# Mutations in a minibinder against bacterial dihydrofolate reductase

The target was bacterial dihydrofolate reductase.

Target sequence: MELILAAAVAANGALGKNNQLLWHLPNDFKHFKQLTMGQTLLMGRKTFESLPGLLPGRVHWVISRQTNYKAPEGVRVFADLNEVLATNYDAPLYVIGGGEIYRQTIDLADTLEITQVDATPEADVFFPKIDTNVWHLDWEEKHPADEKHQHSYTFKRYLKIKNNKAR

Starting binder sequence: MSVEERIEYYKKLLEEARKKGIDLEKFREVIDRIMELIDGLEEELEISEDKEKIEKKLEKVFDLADEIVMAFLMANPQ

Backbone model:
């Protein structure tokens, strides 16, 4: 499997605060849709339960420690990350949160698809630090603030440095 | 999924979104507006001679509903 983390992250590392949008970036919604359409999404139970329904055109994989967790038809449930890694899934797997799942997966990931938002809001949840000794910035696309975007933002792709023997 | 099944799916999704809510001004108004658009296009679809044109309009409205789900994802990164 190719493990990809997708997240919008503020300059101070902020991801979110208690059911509040920290920013409204329509082009980031389009970017996320373009990255993930037709793909399999991996998320924690709390993230999954926060959604009002399934994201169309995407397969949902949910990590839950709850025994016999009941999920809608077509949603696959795993007890922990090790069960996910034990699959013979031979395709991209997009990690979309929450903060605990990002923290468990970042050291195992192949790619980080980060939207860097030029804001420093107060937050309760933070993305793990991106160590530039481990992660190489492969591509970026800068976007200024405008009428529809309160903040400037940059789409960034990080690839894990391959000459590192860490696994 | 047929267009009729997709309409029903998105109506249920928007009702659930309205119940859950996000701490965002005008959120319920946005949900209600999207629902009104779906209802209107559903009525047009039943009587239209050019159903493909109405279905293309529905796709744009379904994209707005998809953005609602992504807003919940971004608001709740726990």

All structures and binding outcomes below were computed, and none was measured.

## Round 1: L14K

After L14K, the predicted affinity was far lower than that of the starting design. L14, in the binder's first helix, had no stable target contact, yet the mutant could not be placed reliably on the target. Contacts did not explain this, though lysine may have disturbed the binder's own packing. The mutation was discarded.

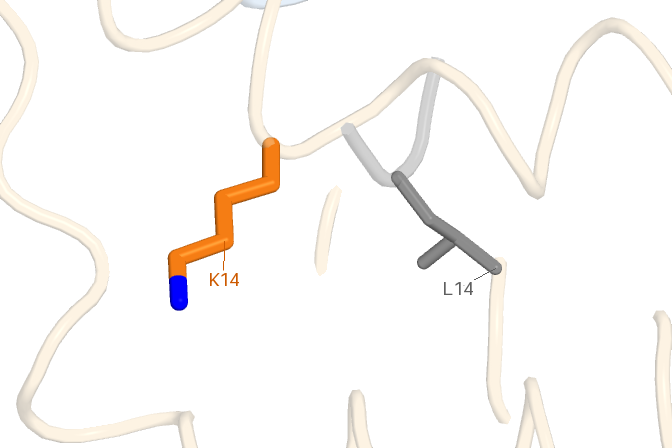
L14K overlaid on the earlier pose, with the old side chain gray and the new one orange; target residues, blue in other close-ups, are too distant to appear. Each close-up shows one of several predicted models, with close polar atoms joined by dashes; the text counts only contacts that most of the models share.

## Round 2: D23E and V69L

With D23E and V69L, predicted binding was about unchanged from the best design so far. In the binder's loop, E23 kept the backbone hydrogen bond with target N19 and added a hydrogen bond to Q20. In the third helix, L69 exchanged target L51 for G53 while retaining P52 and L55. These conservative changes appeared tolerated together, but were not kept.

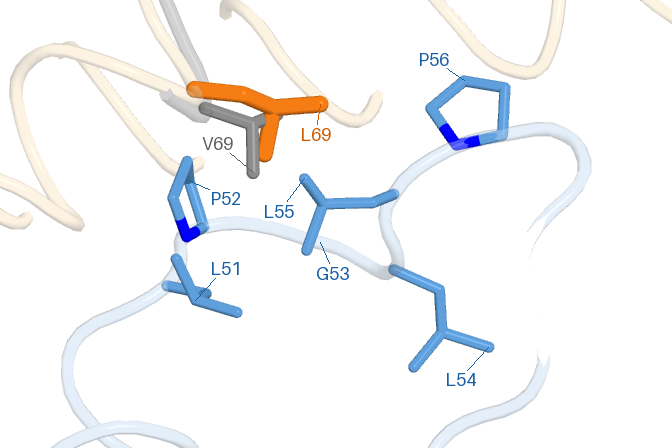
V69L beside target residues L51 through P56.

## Round 3: F72K

F72K was predicted to be highly unfavorable for binding. The phenylalanine, in the binder's third helix, had rested against target L51 and P52, whereas the mutant had no dependable binding position. A charged side chain probably suited this nonpolar surface poorly, and F72 was retained.

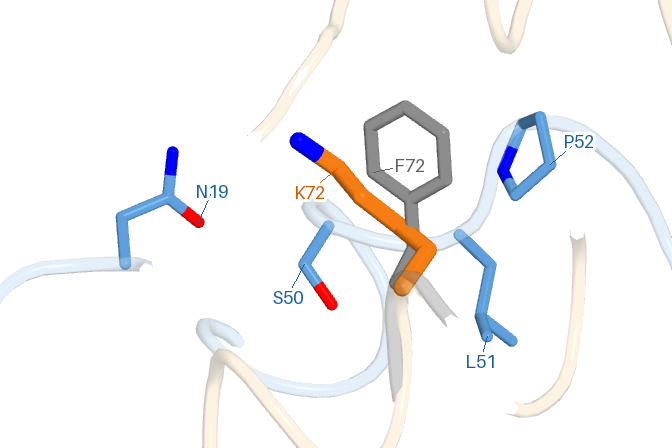
F72K with target N19, S50, L51 and P52.

## Round 4: L73K

In predicted binding, L73K made the binder inferior to the best design so far. L73, in the third helix, had contacted target F32 and I96. Lysine reached target T47 and hydrogen-bonded to the I96 backbone but left F32, while binder G21 and D23 lost their hydrogen bonds to target N19. The new polar contact apparently did not repay these losses, and the mutation was dropped.

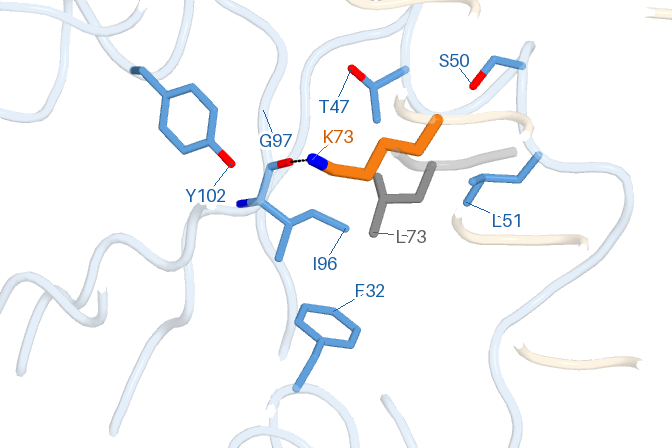
L73K among target residues including F32, T47 and I96.

## Round 5: L13M and A71E

The sequence containing L13M and A71E was predicted to bind more loosely. In the first helix, M13 kept target P52 but lost G53. In the third, E71 hydrogen-bonded to target H24 and lay against F29, while binder A75 and N76 lost packing against target N19. Neither mutation could be blamed alone, and neither was kept.

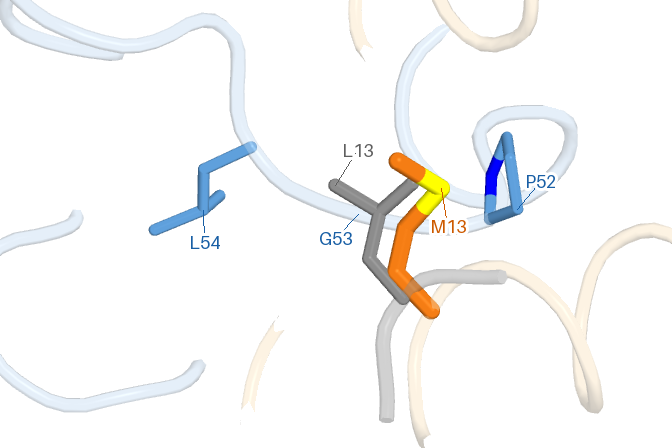
L13M beside target P52, G53 and L54.

## Round 6: Y9E and A71L

The binder was altered by Y9E and A71L, and its modelled grip loosened greatly. Y9, in the first helix, had hydrogen-bonded to the backbone of target L54, whereas E9 only grazed P56. L71 packed against target L21 and F29, which alanine had scarcely reached. Losing the tyrosine may have outweighed that added packing, although the pair did not separate the effects. The starting design remained the best so far.

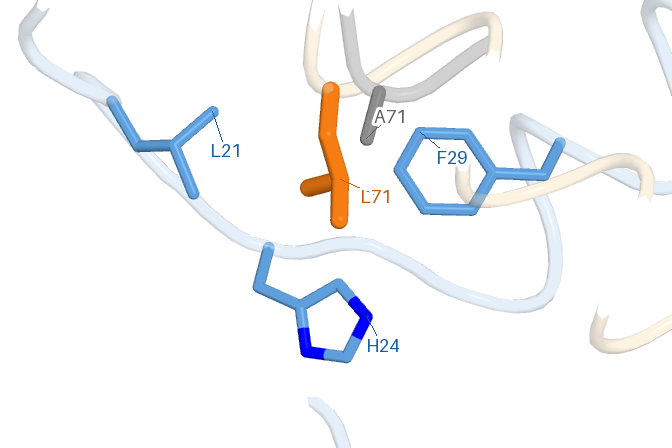
A71L with target L21, H24 and F29.

## Round 7: R6E and M74R

After R6E and M74R, the predicted affinity was higher. Position 6, in the first helix, had no stable target contact with either residue. In the third helix, M74 had only brushed the target, whereas R74 packed against target A8 and formed a salt bridge with D28.

Contacts from the first helix also shifted: binder R18 gained target L21 and H24, while binder Y9, Y10 and L13 lost contacts with target L54, P56 and P52, respectively. Charge pairing with D28 was the likeliest source of the gain, though M74R was not tested alone. Both mutations were carried forward.

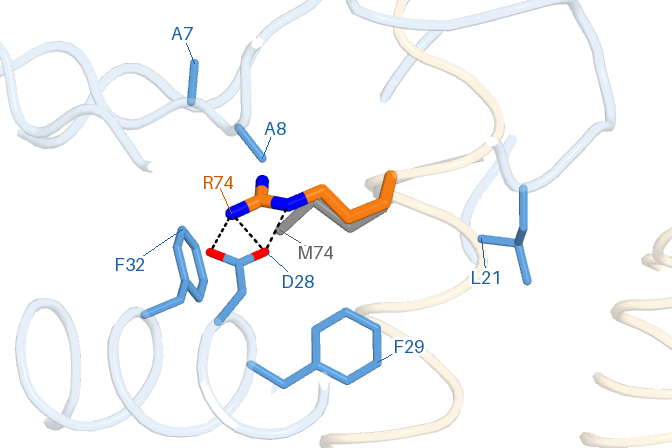
M74R among target residues including A8, D28 and F29.

## Round 8: R18K and A71E

With R18K and A71E, computed binding was about the same as for the new best design so far. Binder K18 kept a hydrogen bond to target H24 but lost arginine's packing against L21. Binder E71 also left target L21, gaining F29 and a hydrogen bond to H24. Gains and losses may have cancelled, and the pair was not adopted.

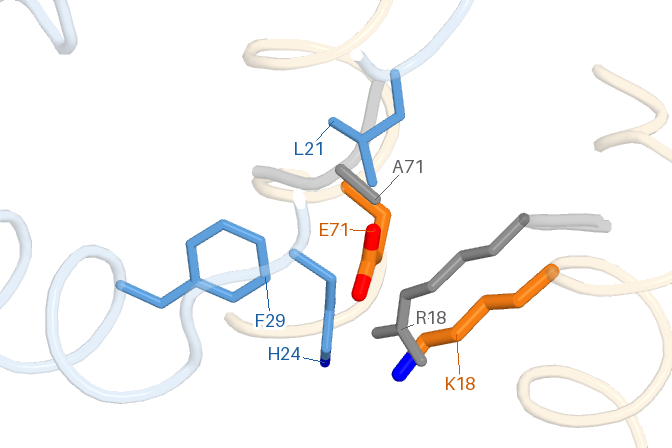
A71E and R18K with target L21, H24 and F29.

## Round 9: L73F and Q78N

Together, L73F and Q78N were predicted to be strongly unfavorable. Binder F73 touched the same target residues as leucine (F32, L51 and I96), and the terminal residue 78 made only glancing contacts in either form. Nearby, binder F72 lost target L51, and binder A75 lost its backbone hydrogen bond with target N19. The larger ring may have displaced its neighbors. Both mutations were discarded.

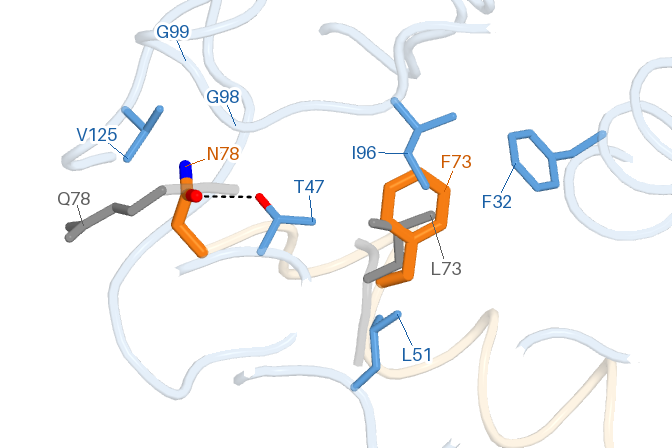
Q78N and L73F with target residues including F32, L51, I96 and V125.

## Round 10: G21Y and F72L

G21Y and F72L made the binder far inferior to the best design so far in predicted binding. It sat differently on the target, with the loop residue Y21 skimming target S50, L51 and P52, and binder L72 making no lasting contact. Either replacing a flexible glycine or removing the ring from target L51 and P52 could have caused the shift. Neither change was kept.

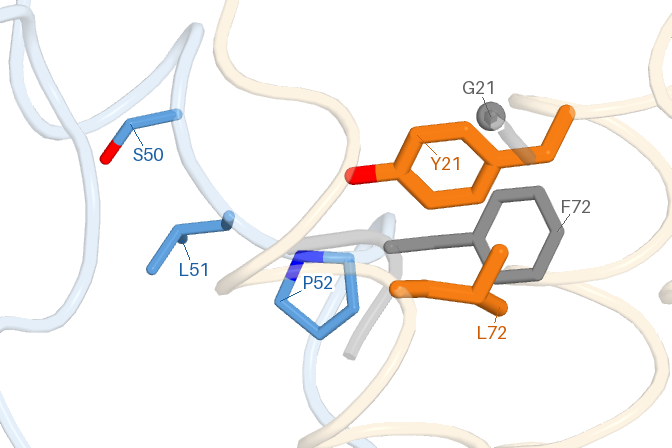
F72L and G21Y near target S50, L51 and P52, with the old binder overlaid on the new pose.

## Round 11: D66I

The sequence containing D66I was predicted to bind much more loosely. D66, in the third helix, had formed a salt bridge with target R58 and touched K33. Isoleucine contacted both and reached target F29, but could not pair with a positive charge. This basic patch appeared to need an acidic partner, and D66 stayed.

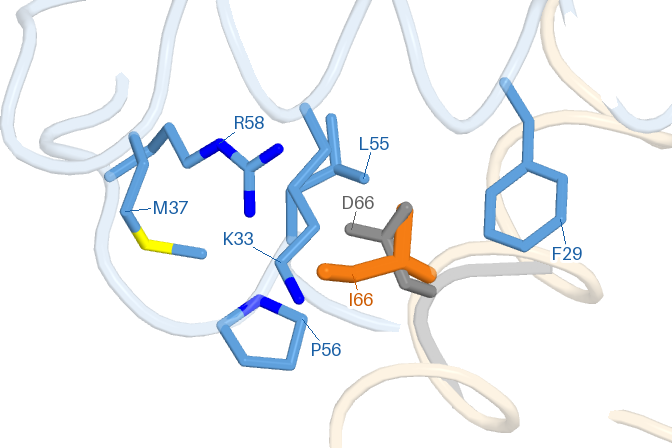
D66I with target residues including F29, K33 and R58.

## Round 12: D63L and E67R

The third helix was altered by D63L and E67R, and the binder's predicted grip loosened. Leucine gave up the salt bridge from D63 to target K33, while R67 lay against target F29 as glutamate had. Removing negative charge and adding positive charge near K33 probably weakened the attraction, though each mutation's share was unresolved. The pair was dropped.

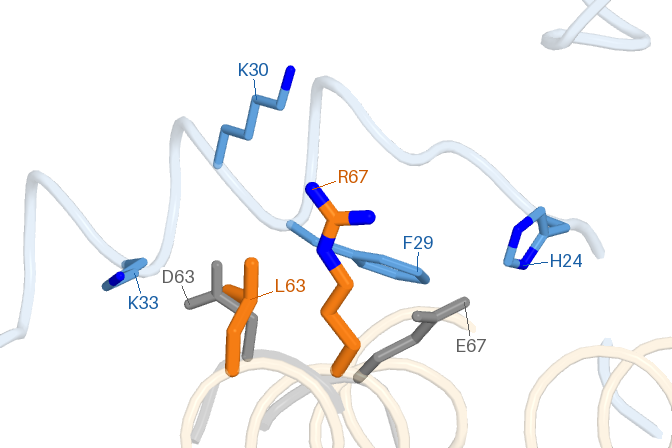
E67R and D63L with target H24, F29, K30 and K33.

## Round 13: A71M and F72A

After A71M and F72A, the expected affinity was about the same. Binder M71 added target F29 to the existing L21 contact, while binder A72 kept target P52 but lost L51. Better packing at position 71 may have offset the missing ring at 72. Neither mutation was carried forward.

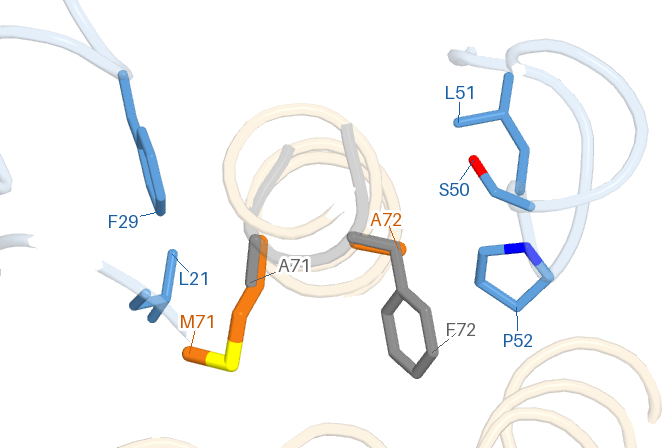
F72A and A71M with target L21, F29, S50, L51 and P52.

## Round 14: R28L and A65I

With R28L and A65I, predicted binding weakened relative to the best design so far. In the second helix, L28 still touched target P52 but lost arginine's hydrogen bond to the E49 backbone. In the third, I65 packed more fully against target P56. That gain apparently fell short of the losses, which included the hydrogen bond from binder R18 to target H24. Both mutations were set aside.

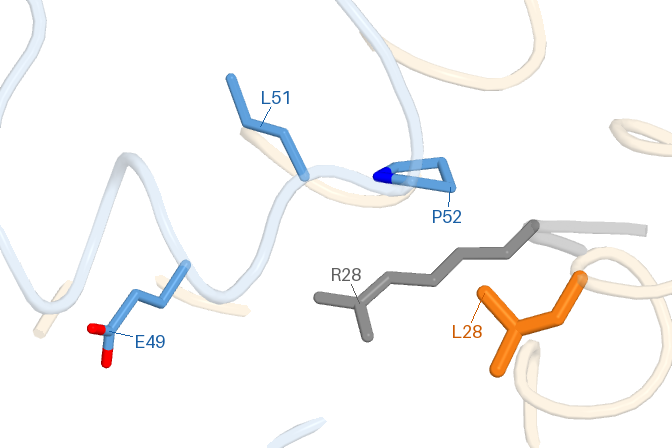
R28L beside target E49, L51 and P52.

## Round 15: V69Q and L73F

V69Q with L73F was computed to be very unfavorable for binding. Binder Q69 hydrogen-bonded to the backbone of target G53 and L54 but lost valine's contact with L51, and binder F73 added target T47. Meanwhile, binder L24 left target S50 and L51, and binder R28 lost its bond to target E49. The pair was discarded. As in round 9, crowding by F73 was a plausible cause, but it was not isolated.

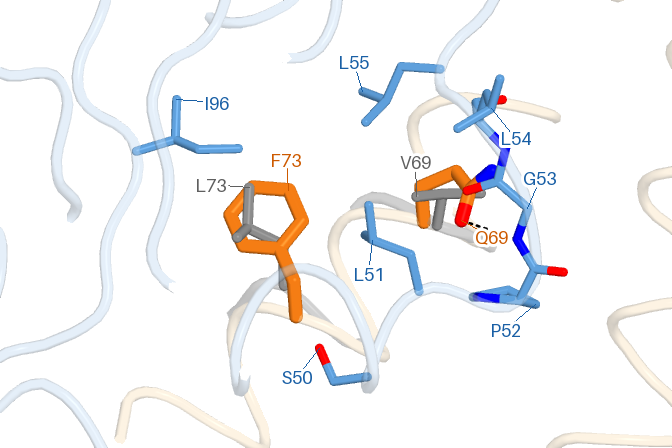
V69Q and L73F with target residues including L51, G53, L54 and I96.

## Round 16: A71L

In predicted binding, A71L made the binder superior to the best design so far. Alanine had contacted only target L21, whereas leucine spanned L21 and F29, and binder R74 also gained F29. Fuller coverage of this hydrophobic patch probably outweighed the lost hydrogen bond from binder R18 to target H24. A71L was carried forward. The result suggested that Y9E had driven the decline in round 6, although the background sequence differed.

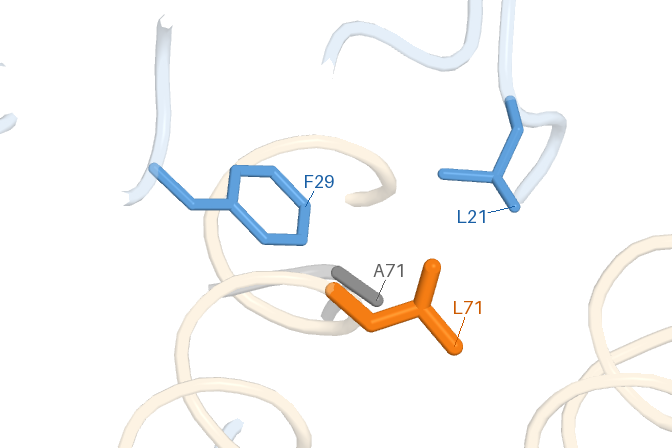
A71L with target L21 and F29.

## Round 17: F72V

The sequence containing F72V was predicted to bind far more loosely. Valine kept target P52 but lost L51, as did binder L24. Size alone did not explain the result, since the smaller alanine had been tolerated alongside A71M. That partner may have compensated, or the branched valine may have fitted the helix poorly. F72 was retained.

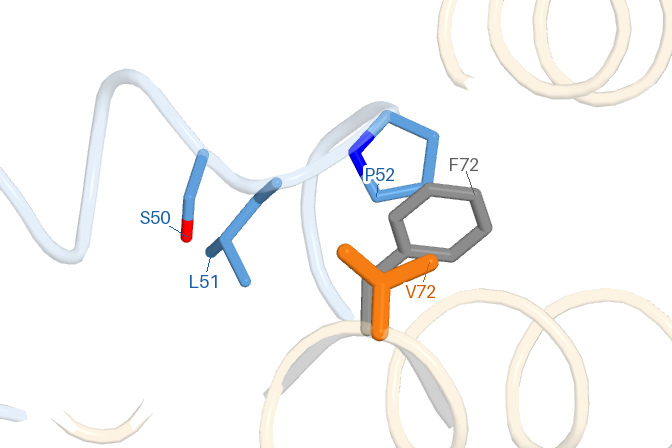
F72V beside target S50, L51 and P52.

## The design with R6E, A71L and M74R

The best design overall came from round 16 and carried R6E, A71L and M74R. It was predicted to bind far better than the starting design, and its interface was modelled with confidence.

Final binder sequence: MSVEEEIEYYKKLLEEARKKGIDLEKFREVIDRIMELIDGLEEELEISEDKEKIEKKLEKVFDLADEIVMLFLRANPQ

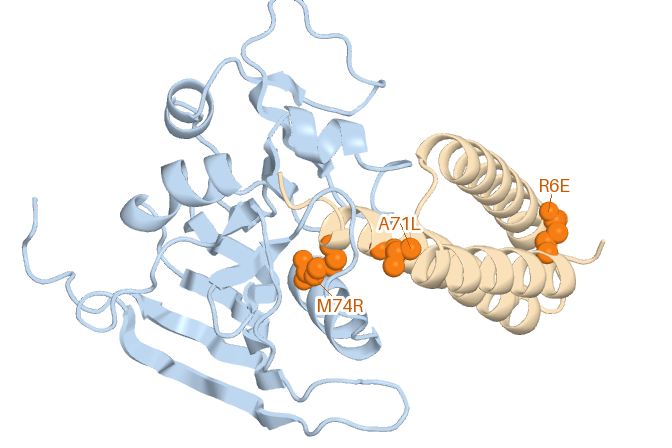
The final complex, with the target pale blue, the binder pale orange and the side chains that differ from the start as orange spheres.

## What the predictions favored

The binder's third helix carried most of the interface, and the predictions favored nonpolar side chains along much of it. These were leucine at 71 against target L21 and F29, phenylalanine at 72 against target L51 and P52, and leucine at 73 against target F32, L51 and I96. Binder V69 and M70 extended this surface to target L55.

Charges were favored where the target offered an opposite charge: aspartate at 66 for target R58 and, on the evidence of paired mutations, aspartate at 63 for target K33 and arginine at 74 for target D28. Outside this helix, binder R28 hydrogen-bonded to the backbone of target E49. Binder L24 covered target S50 through P52, and binder P77 contacted target L15, G16, G99 and V125, though neither L24 nor P77 was varied.

The predictions argued against lysine at binder positions 14, 72 and 73, valine at 72, removal of the salt-bridging aspartates and, less directly, phenylalanine at 73. They favored filling out hydrophobic patches while preserving the existing charge pairs and the packing around target L51.